The target was a helical-domain protein of the bifunctional inhibitor/plant lipid transfer protein/seed storage family, from Anisodus. The site lay mainly along the short strands and loops of its basic C-terminal tail, with a neighboring helix at its edge.

Target sequence: MASNYIYNIFFVTILIYFLTINNNSLLPQANAAGGNCGNAPAASLVPCLGAAKNARVKVPPMCCGKVGALLKTSPKCLCAAILSPAAKNAGANPAIAVTIPKRCNIKNRPVGKRCGRYIVP

The binder was an antibody Fv, starting from: VH: EVQLVESGGGLVQPGGSLRLSCAASGFTFSESAMHWVRQAPGKGLEWVASIWVEDGDTSYADSVKGRFTISADTSKNTAYLQMNSLRAEDTAVYYCARFYVSGSFDSPNDETSYYWGQGTLVTVSS VL: DIQMTQSPSSLSASVGDRVTITCRASQSIFNRLAWYQQKPGKAPKLLIYSASNLQSGVPSRFSGSRSGTDFTLTISSLQPEDFATYYCQQYATEPRTFGQGTKVEIK

Co-folded model of the target and the binder:
């Protein structure tokens, strides 16, 4: 099952070297301050993609770990990742994605607060 | 026991200003989201604004954005709605409501409100 | 914004009647819908949350159901204290929008 090496450059490209090269500095939703939101939150949430498409599937433990870490350190960056063009292009549904922290049984989550227009459960 | 008491309503001319207060007790105010919901006479309910007290994050309905400001003072356990540039269509009973208490994960009501104030009437008339 | 279309706007009923009120959401809100009861001069009171869950202290004659984007509040046997106006509210997205209301009156 190690057929992913052909995507080395593809992985690097998706890893958002775009953000800083051409006219792709259009994502100021999270502040331009280094290290707070960059491209790392969206990339770290790849394990969540299936759960962000279907509200009834079990959330993978690795996804819950990444979500929990972001909620502790940068909850606004978790929201930015959910709403990102990268997440939409990968097929994530933000109305479903905002349910992931509850589905992970994360107790200290911002219930009732908005992420974009979506109200977090 | 949770109590929410609105005050500050009254008669005001179009273009005027008014500040509503919602004095809160019976819960940890600093961990709450406070909301204002209004109801024009004989009409339905309309959400107006919300504030997360802990970090000051706010949201507004499009109908009031730029004219109304929601705020909170944790030293007084009070939420406020500053209403500027009032119009006749802002005439309503204004309710405050508590929706969320930070850390109250297991409550089935975290996303809805069981606790409403009694309302305060704002009349905008020439 | 998500529009909540509530029907009927009013109805007349007798004590003991079974009453049904419906709301339709203009787009999917999953089960994130509440039902409120409001009596004249009073604040709204939560009856049902998450489409079908009865709030603590609410009589069991009240129930809620969902089919897709269609939601129903049912009062199985209307009591004198149930004459009021009923509102649905979606809380899946901001703004949190309400239906127009259904006034339940004595026949």
């Amino acid at each position: 099952m190690a057929s992913n090496y052909i995507y080395n450059i593809f992985f690097v490209t998706i890893l958002i070297y775009f953000l800083t090269i051409n006219n792709n500095s259009l994502l100021p939703q999270a502040n331009a301050a280094g290290g707070n939101c960059g491209n790392a939150p969206a990339a770290s949430l790849v394990p969540c993609l299936g759960a962000a498409k279907n509200a009834r599937v079990k959330v993978p433990p690795m996804c819950c770990g990444k979500v929990g870490a972001l909620l502790k350190t940068s909850p606004k960056c978790l929201c930015a990742a959910i709403l990102s063009p990268a997440a939409k292009n990968a097929g994530a549904n933000p109305a479903i994605a905002v349910t992931i922290p509850k589905r992970c049984n994360i107790k200290n989550r911002p219930v009732g607060k908005r992420c974009g227009r979506y109200i977090v459960p | 026991e949770v109590q929410l008491v609105e005050s500050g309503g009254g008669l005001v001319q179009p273009g005027g200003s008014l500040r509503l207060s919602c004095a809160a007790s019976g819960f940890t105010f600093s961990e709450s989201a406070m909301h204002w919901v209004r109801q024009a006479p004989g009409k339905g309910l309309e959400w107006v604004a919300s504030i997360w007290v802990e970090d000051g994050d706010t949201s507004y309905a499009d109908s009031v954005k730029g004219r109304f400001t929601i705020s909170a003072d944790t030293s007084k356990n009070t939420a406020y709605l500053q209403m500027n540039s009032l119009r006749a269509e802002d005439t309503a009973v204004y309710y405050c409501a508590r929706f969320y208490v930070s850390g109250s994960f297991d409550s089935p009501n975290d996303e809805t409100s069981y606790y409403w104030g009694q309302g305060t009437l704002v009349t905008v008339s020439s | 914004d998500i529009q909540m279309t509530q029907s009927p706007s009013s109805l007349s009923a007798s004590v003991g009647d079974r009453v049904t009120i419906t709301c339709r959401a203009s787009q999917s809100i999953f089960n994130r819908l509440a039902w409120y009861q409001q009596k004249p001069g009073k604040a709204p009171k939560l009856l049902i949350y998450s489409a079908s869950n009865l709030q603590s202290g609410v009589p069991s004659r009240f129930s809620g159901s969902r089919s897709g984007t269609d939601f129903t509040l049912t009062i199985s046997s209307l009591q004198p204290e149930d004459f009021a106006t009923y509102y649905c509210q979606q809380y899946a997205t901001e703004p949190r929008t309400f239906g127009q209301g259904t006034k339940v009156e004595i026949k």

Nothing here was measured: every structure and every effect on binding is a computed prediction. Numbering runs sequentially along each chain and follows no antibody scheme. Binder residues are marked heavy or light, and "the baseline" means the best design at the time of each trial.

In the starting model, CDR-H2 met the first part of the tail. Heavy W52 lay across target P110 through K113, heavy D55 and D57 formed salt bridges with target K113, and heavy T58 and S59 hydrogen-bonded to target R114. CDR-L3 ran alongside target R117 to I119, backbone to backbone, while CDR-L1 reached the tail's end and the helix.

In trial 1, with heavy W52Y/Y100G included, the binder was predicted to track the baseline closely. In CDR-H2, the tryptophan had covered target P110, V111, G112 and K113, whereas the smaller tyrosine kept only P110 and K113. In CDR-H3, heavy Y100 had rested against target V111, which glycine merely grazed. That much packing seemed dispensable, although one swap could have offset the other. Neither was carried forward.

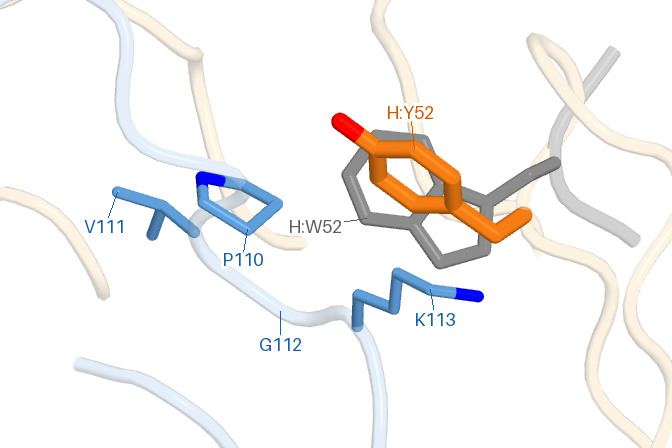
Heavy W52Y beside target P110, V111, G112 and K113, with the old side chain in gray, the new one in orange and target residues in blue. The close-ups each come from a single predicted structure, whose polar contacts are dashed; a bond that most other predictions lack is treated as absent in the text.

Trial 2 combined heavy Y100L with light E94A, and judged against the baseline, the predicted hold on the target was far looser. Light E94, in CDR-L3, had formed a salt bridge with target R114, packed against R114 and I119, and paired its backbone with target R117. The variant could not be placed reliably, so its contacts were unknown. Since heavy Y100 had been given up in trial 1 without net cost, the likelier cause was the alanine, which has neither glutamate's charge nor its reach.

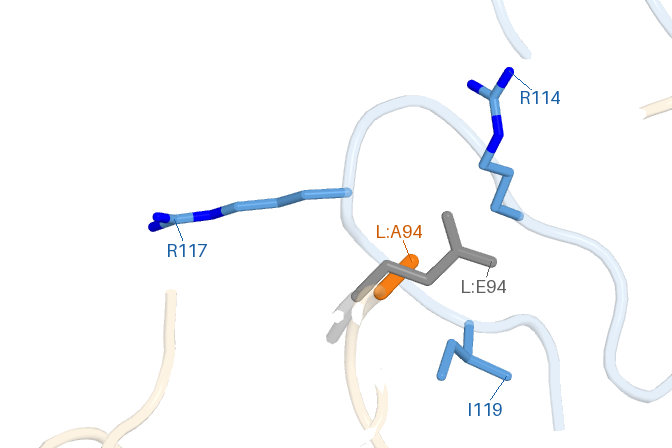
Light E94A with target R114, R117 and I119.

Trial 3 made light R32Y, and the modeled grip neither tightened nor loosened appreciably. This CDR-L1 arginine had hydrogen-bonded to the backbone of target I119 and leaned on target P121. Tyrosine lost the hydrogen bond, kept the proline contact and added packing against target T99. It looked like an even exchange of a polar contact for ring packing, and the arginine stayed.

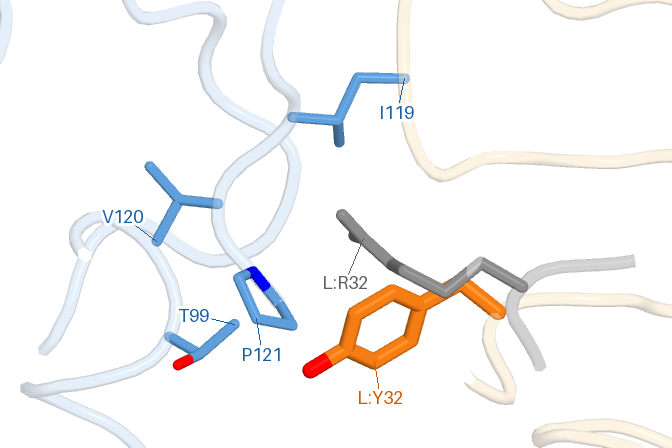
Light R32Y near target T99, I119, V120 and P121.

For trial 4, modeling suggested that upon heavy Y100H/E111W, both in CDR-H3, the binder lost affinity. Histidine still sat against target V111, as tyrosine had. Heavy E111 had only brushed target V111 and V120, and the tryptophan found no lasting partner. Elsewhere, heavy D55 gained a salt bridge to target K76, but heavy W52 came off target G112 and light R32 lost its bond to target I119. Perhaps the altered loop nudged its neighbors, though neither swap could be blamed individually. Both were dropped.

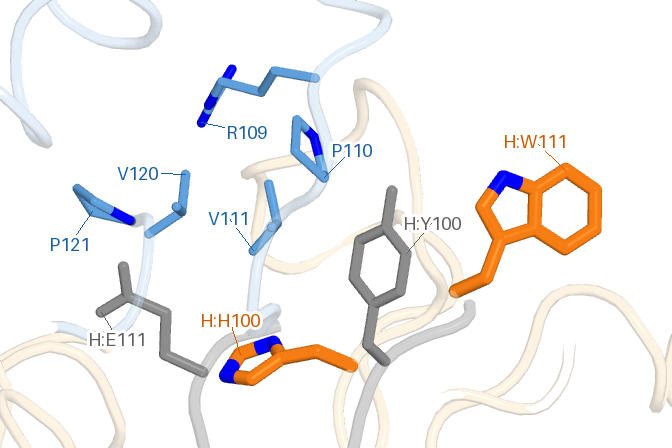
Heavy Y100H/E111W with target R109, P110, V111, V120 and P121.

Trial 5, heavy S59G with light R96Y, was predicted to be a major setback. Heavy S59 in CDR-H2 had hydrogen-bonded to target R114, and light R96 in CDR-L3 had lain against target I119. No trustworthy arrangement of the complex emerged afterward. Glycine removed a hydroxyl, and tyrosine put a rigid ring where a flexible chain had been, but this trial alone could not separate their effects.

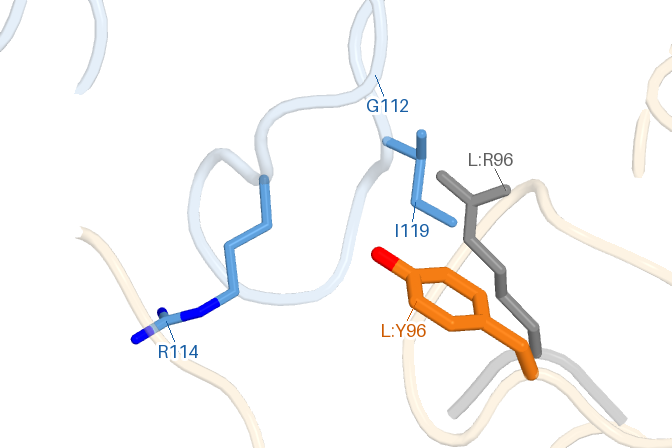
Light R96Y with target G112, R114 and I119.

When introduced by itself in trial 6, light R96Y severely impaired predicted binding. In place of a complex with the arginine against target I119, there was no dependable binding mode. This swap was therefore enough to account for trial 5, leaving the effect of heavy S59G unknown. Arginine's long stem can bend around a branched hydrophobic side chain, and a ring may not have fitted the same space. The starting design remained the baseline.

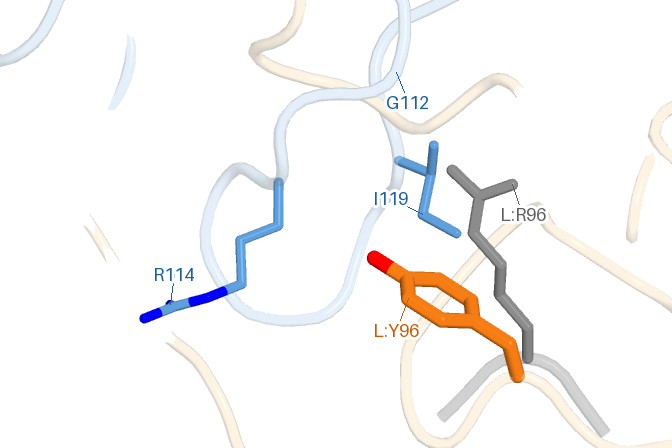
The light R96Y swap, shown beside target G112, R114 and I119.

With heavy D110Q and light E94D included in trial 7, the binder was expected to underperform the baseline by a wide margin. Heavy D110 in CDR-H3 had only skimmed target V111, whereas light E94 had engaged target R114, R117 and I119. The variant's placement was too uncertain to read contacts from. Aspartate keeps the charge but is one methylene shorter, so reach toward target R114 and packing on I119 plausibly mattered too. That fitted trial 2, although light E94 was never changed alone.

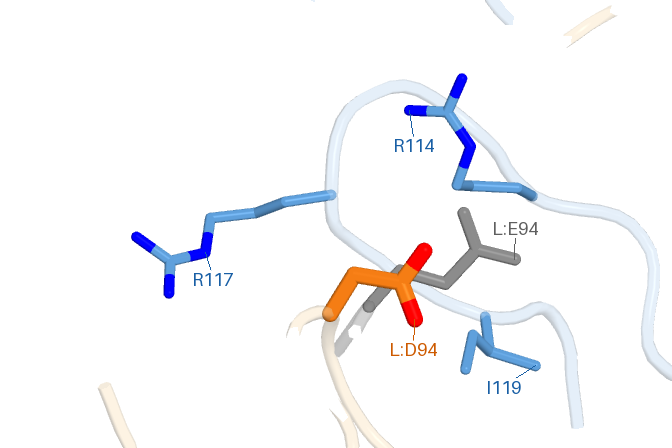
Light E94D with target R114, R117 and I119.

Trial 8 made heavy V101E/D110P, and compared with the baseline, the computed hold was firmer. Valine had made no sustained contact, but glutamate at this CDR-H3 position formed a salt bridge with K102 on the target's helix. Proline gave up the aspartate's faint touch on target V111. The new charge pair was the visible explanation, though proline might also have helped by stiffening the loop. Both swaps entered the baseline.

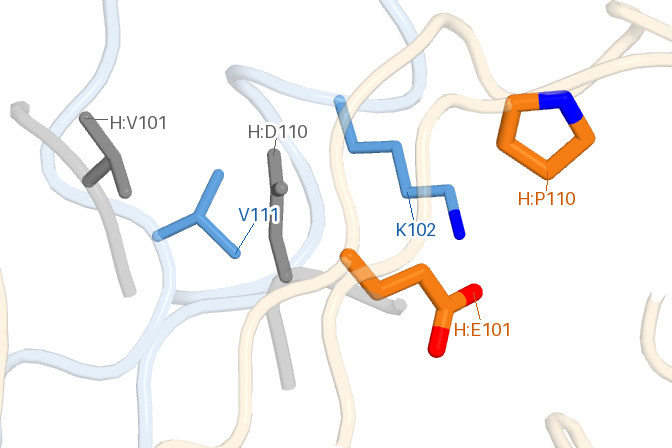
Heavy V101E/D110P with target K102 and V111.

In trial 9, the predicted grip of the light T93D variant loosened sharply. The CDR-L3 threonine had nestled against target R117 and Y118, and with aspartate the complex had no convincing geometry. An acid beside an arginine might look attractive, but the existing contact was packing. Threonine's methyl group and beta branching probably suited both that contact and the extended backbone on either side. It was retained.

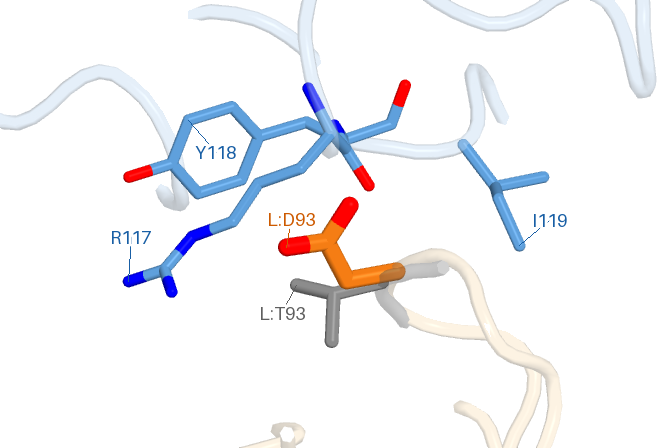
Light T93D next to target R117, Y118 and I119.

Modeling of trial 10 suggested that upon heavy D55Y/S104H, the binder lost a great deal of affinity. Heavy D55 in CDR-H2 had been bridging to target K76 and K113, and heavy S104 in CDR-H3 had touched target N105. The variant docked differently, with tyrosine on target L83 and histidine on target K76 and C79. Removing an acid from between lysines may have released the original orientation, though the histidine could also have contributed. Neither swap was kept.

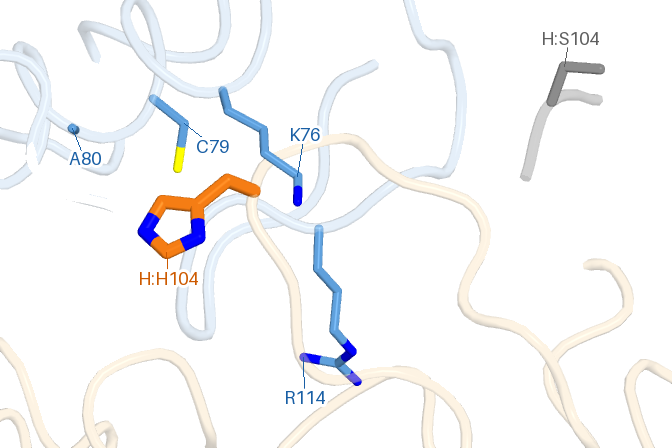
Heavy S104H with target K76, C79, A80 and R114.

Trial 11, heavy G103S with light F30Y, was by prediction a large step backward. The CDR-H3 glycine had hydrogen-bonded through its backbone to target R109, while serine made only glancing contact with target R109 and V111. In CDR-L1, phenylalanine had covered target A95 and I96, but tyrosine held no stable contact, perhaps because its hydroxyl suited that nonpolar patch poorly. Heavy W52 also lost target G112, and light T93 lost target R117. Either swap could have been responsible, and the baseline stood.

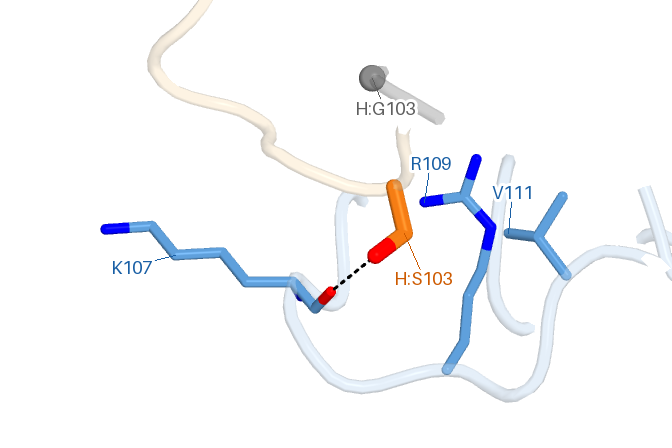
Heavy G103S near target K107, R109 and V111.

When introduced in trial 12, light A92V improved predicted binding. Both alanine and valine made the same backbone-to-backbone hydrogen bond with target I119, so the contacts did not explain the gain. One possibility is that valine, which favors extended backbones, helped hold CDR-L3 in shape for pairing with the target's strand. It joined heavy V101E/D110P in the baseline.

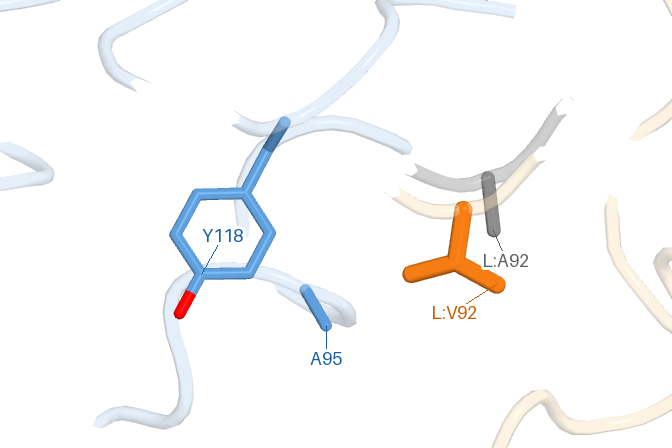
Light A92V with target A95 and Y118.

Trial 13 put light R96Y into this updated design, and with it included, the binder was predicted to fall far short of the baseline. Arginine had still been packing against target I119, and the tyrosine variant could not be positioned with any certainty. The gains elsewhere had evidently not made the ring acceptable, so arginine stayed.

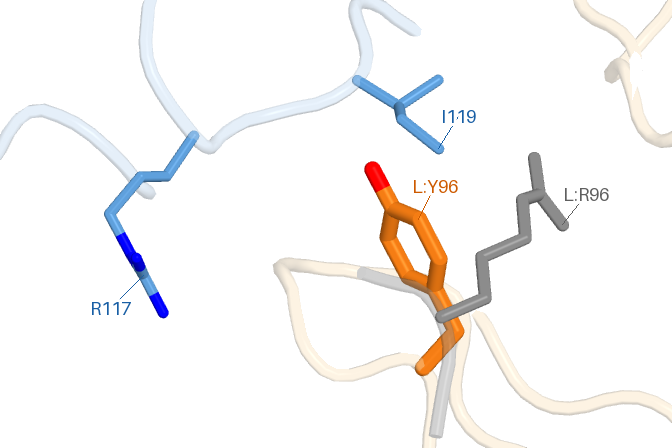
Light R96Y with target R117 and I119.

Trial 14 paired heavy G103R with light F30L, and judged against the baseline, the modeled hold was firmer. In this baseline the glycine only grazed target K102 and P121. Arginine hydrogen-bonded to the backbones of target K107 and R109, bonded to R109 through its own backbone, and packed against target V111. Exposed loop carbonyls are good partners for a guanidinium group, which may be why a positive residue suited so basic a region. Leucine kept target I96 and let go of A95. Both swaps were kept, with the credit unresolved, and they showed that neither the glycine nor the phenylalanine replaced in trial 11 was indispensable.

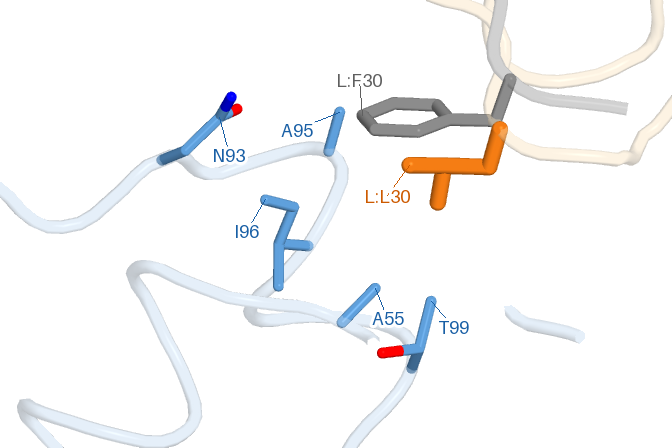
Light F30L with target A55, N93, A95, I96 and T99.

The best design overall carried heavy V101E/G103R/D110P and light F30L/A92V, and it was predicted to bind far better than the start.

Final sequence: VH: EVQLVESGGGLVQPGGSLRLSCAASGFTFSESAMHWVRQAPGKGLEWVASIWVEDGDTSYADSVKGRFTISADTSKNTAYLQMNSLRAEDTAVYYCARFYESRSFDSPNPETSYYWGQGTLVTVSS VL: DIQMTQSPSSLSASVGDRVTITCRASQSILNRLAWYQQKPGKAPKLLIYSASNLQSGVPSRFSGSRSGTDFTLTISSLQPEDFATYYCQQYVTEPRTFGQGTKVEIK

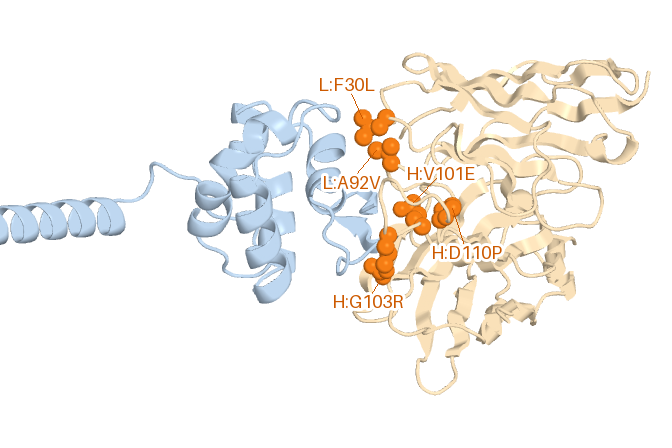
The whole final complex, with the target in pale blue, the binder in pale orange and side chains that differ from the start as orange spheres.

For this target, the predictions favored a CDR-L3 paired backbone to backbone with target R117 and I119. That meant beta-branched residues at light 92 and 93, a full-length glutamate at light 94 for target R114, and arginine at light 96 against target I119. In CDR-H2 they favored an aromatic at heavy 52 and acids at heavy 55 and 57, which ended up paired with target K113 and R114. Light 30 did best with a nonpolar side chain on target I96, while light 32 accepted arginine or tyrosine.

In CDR-H3, the favored design had arginine at heavy 103 reaching the target's loop backbone, along with heavy E101 and P110. The salt bridge from heavy E101 was absent from the final model, where heavy F105 packed against target K102, so it was a less certain anchor. The predictions argued most directly against tyrosine at light 96 and aspartate at light 93. On the weaker evidence of paired swaps, they also disfavored shortening light E94, replacing the acid at heavy 55, and adding a hydroxyl at light 30.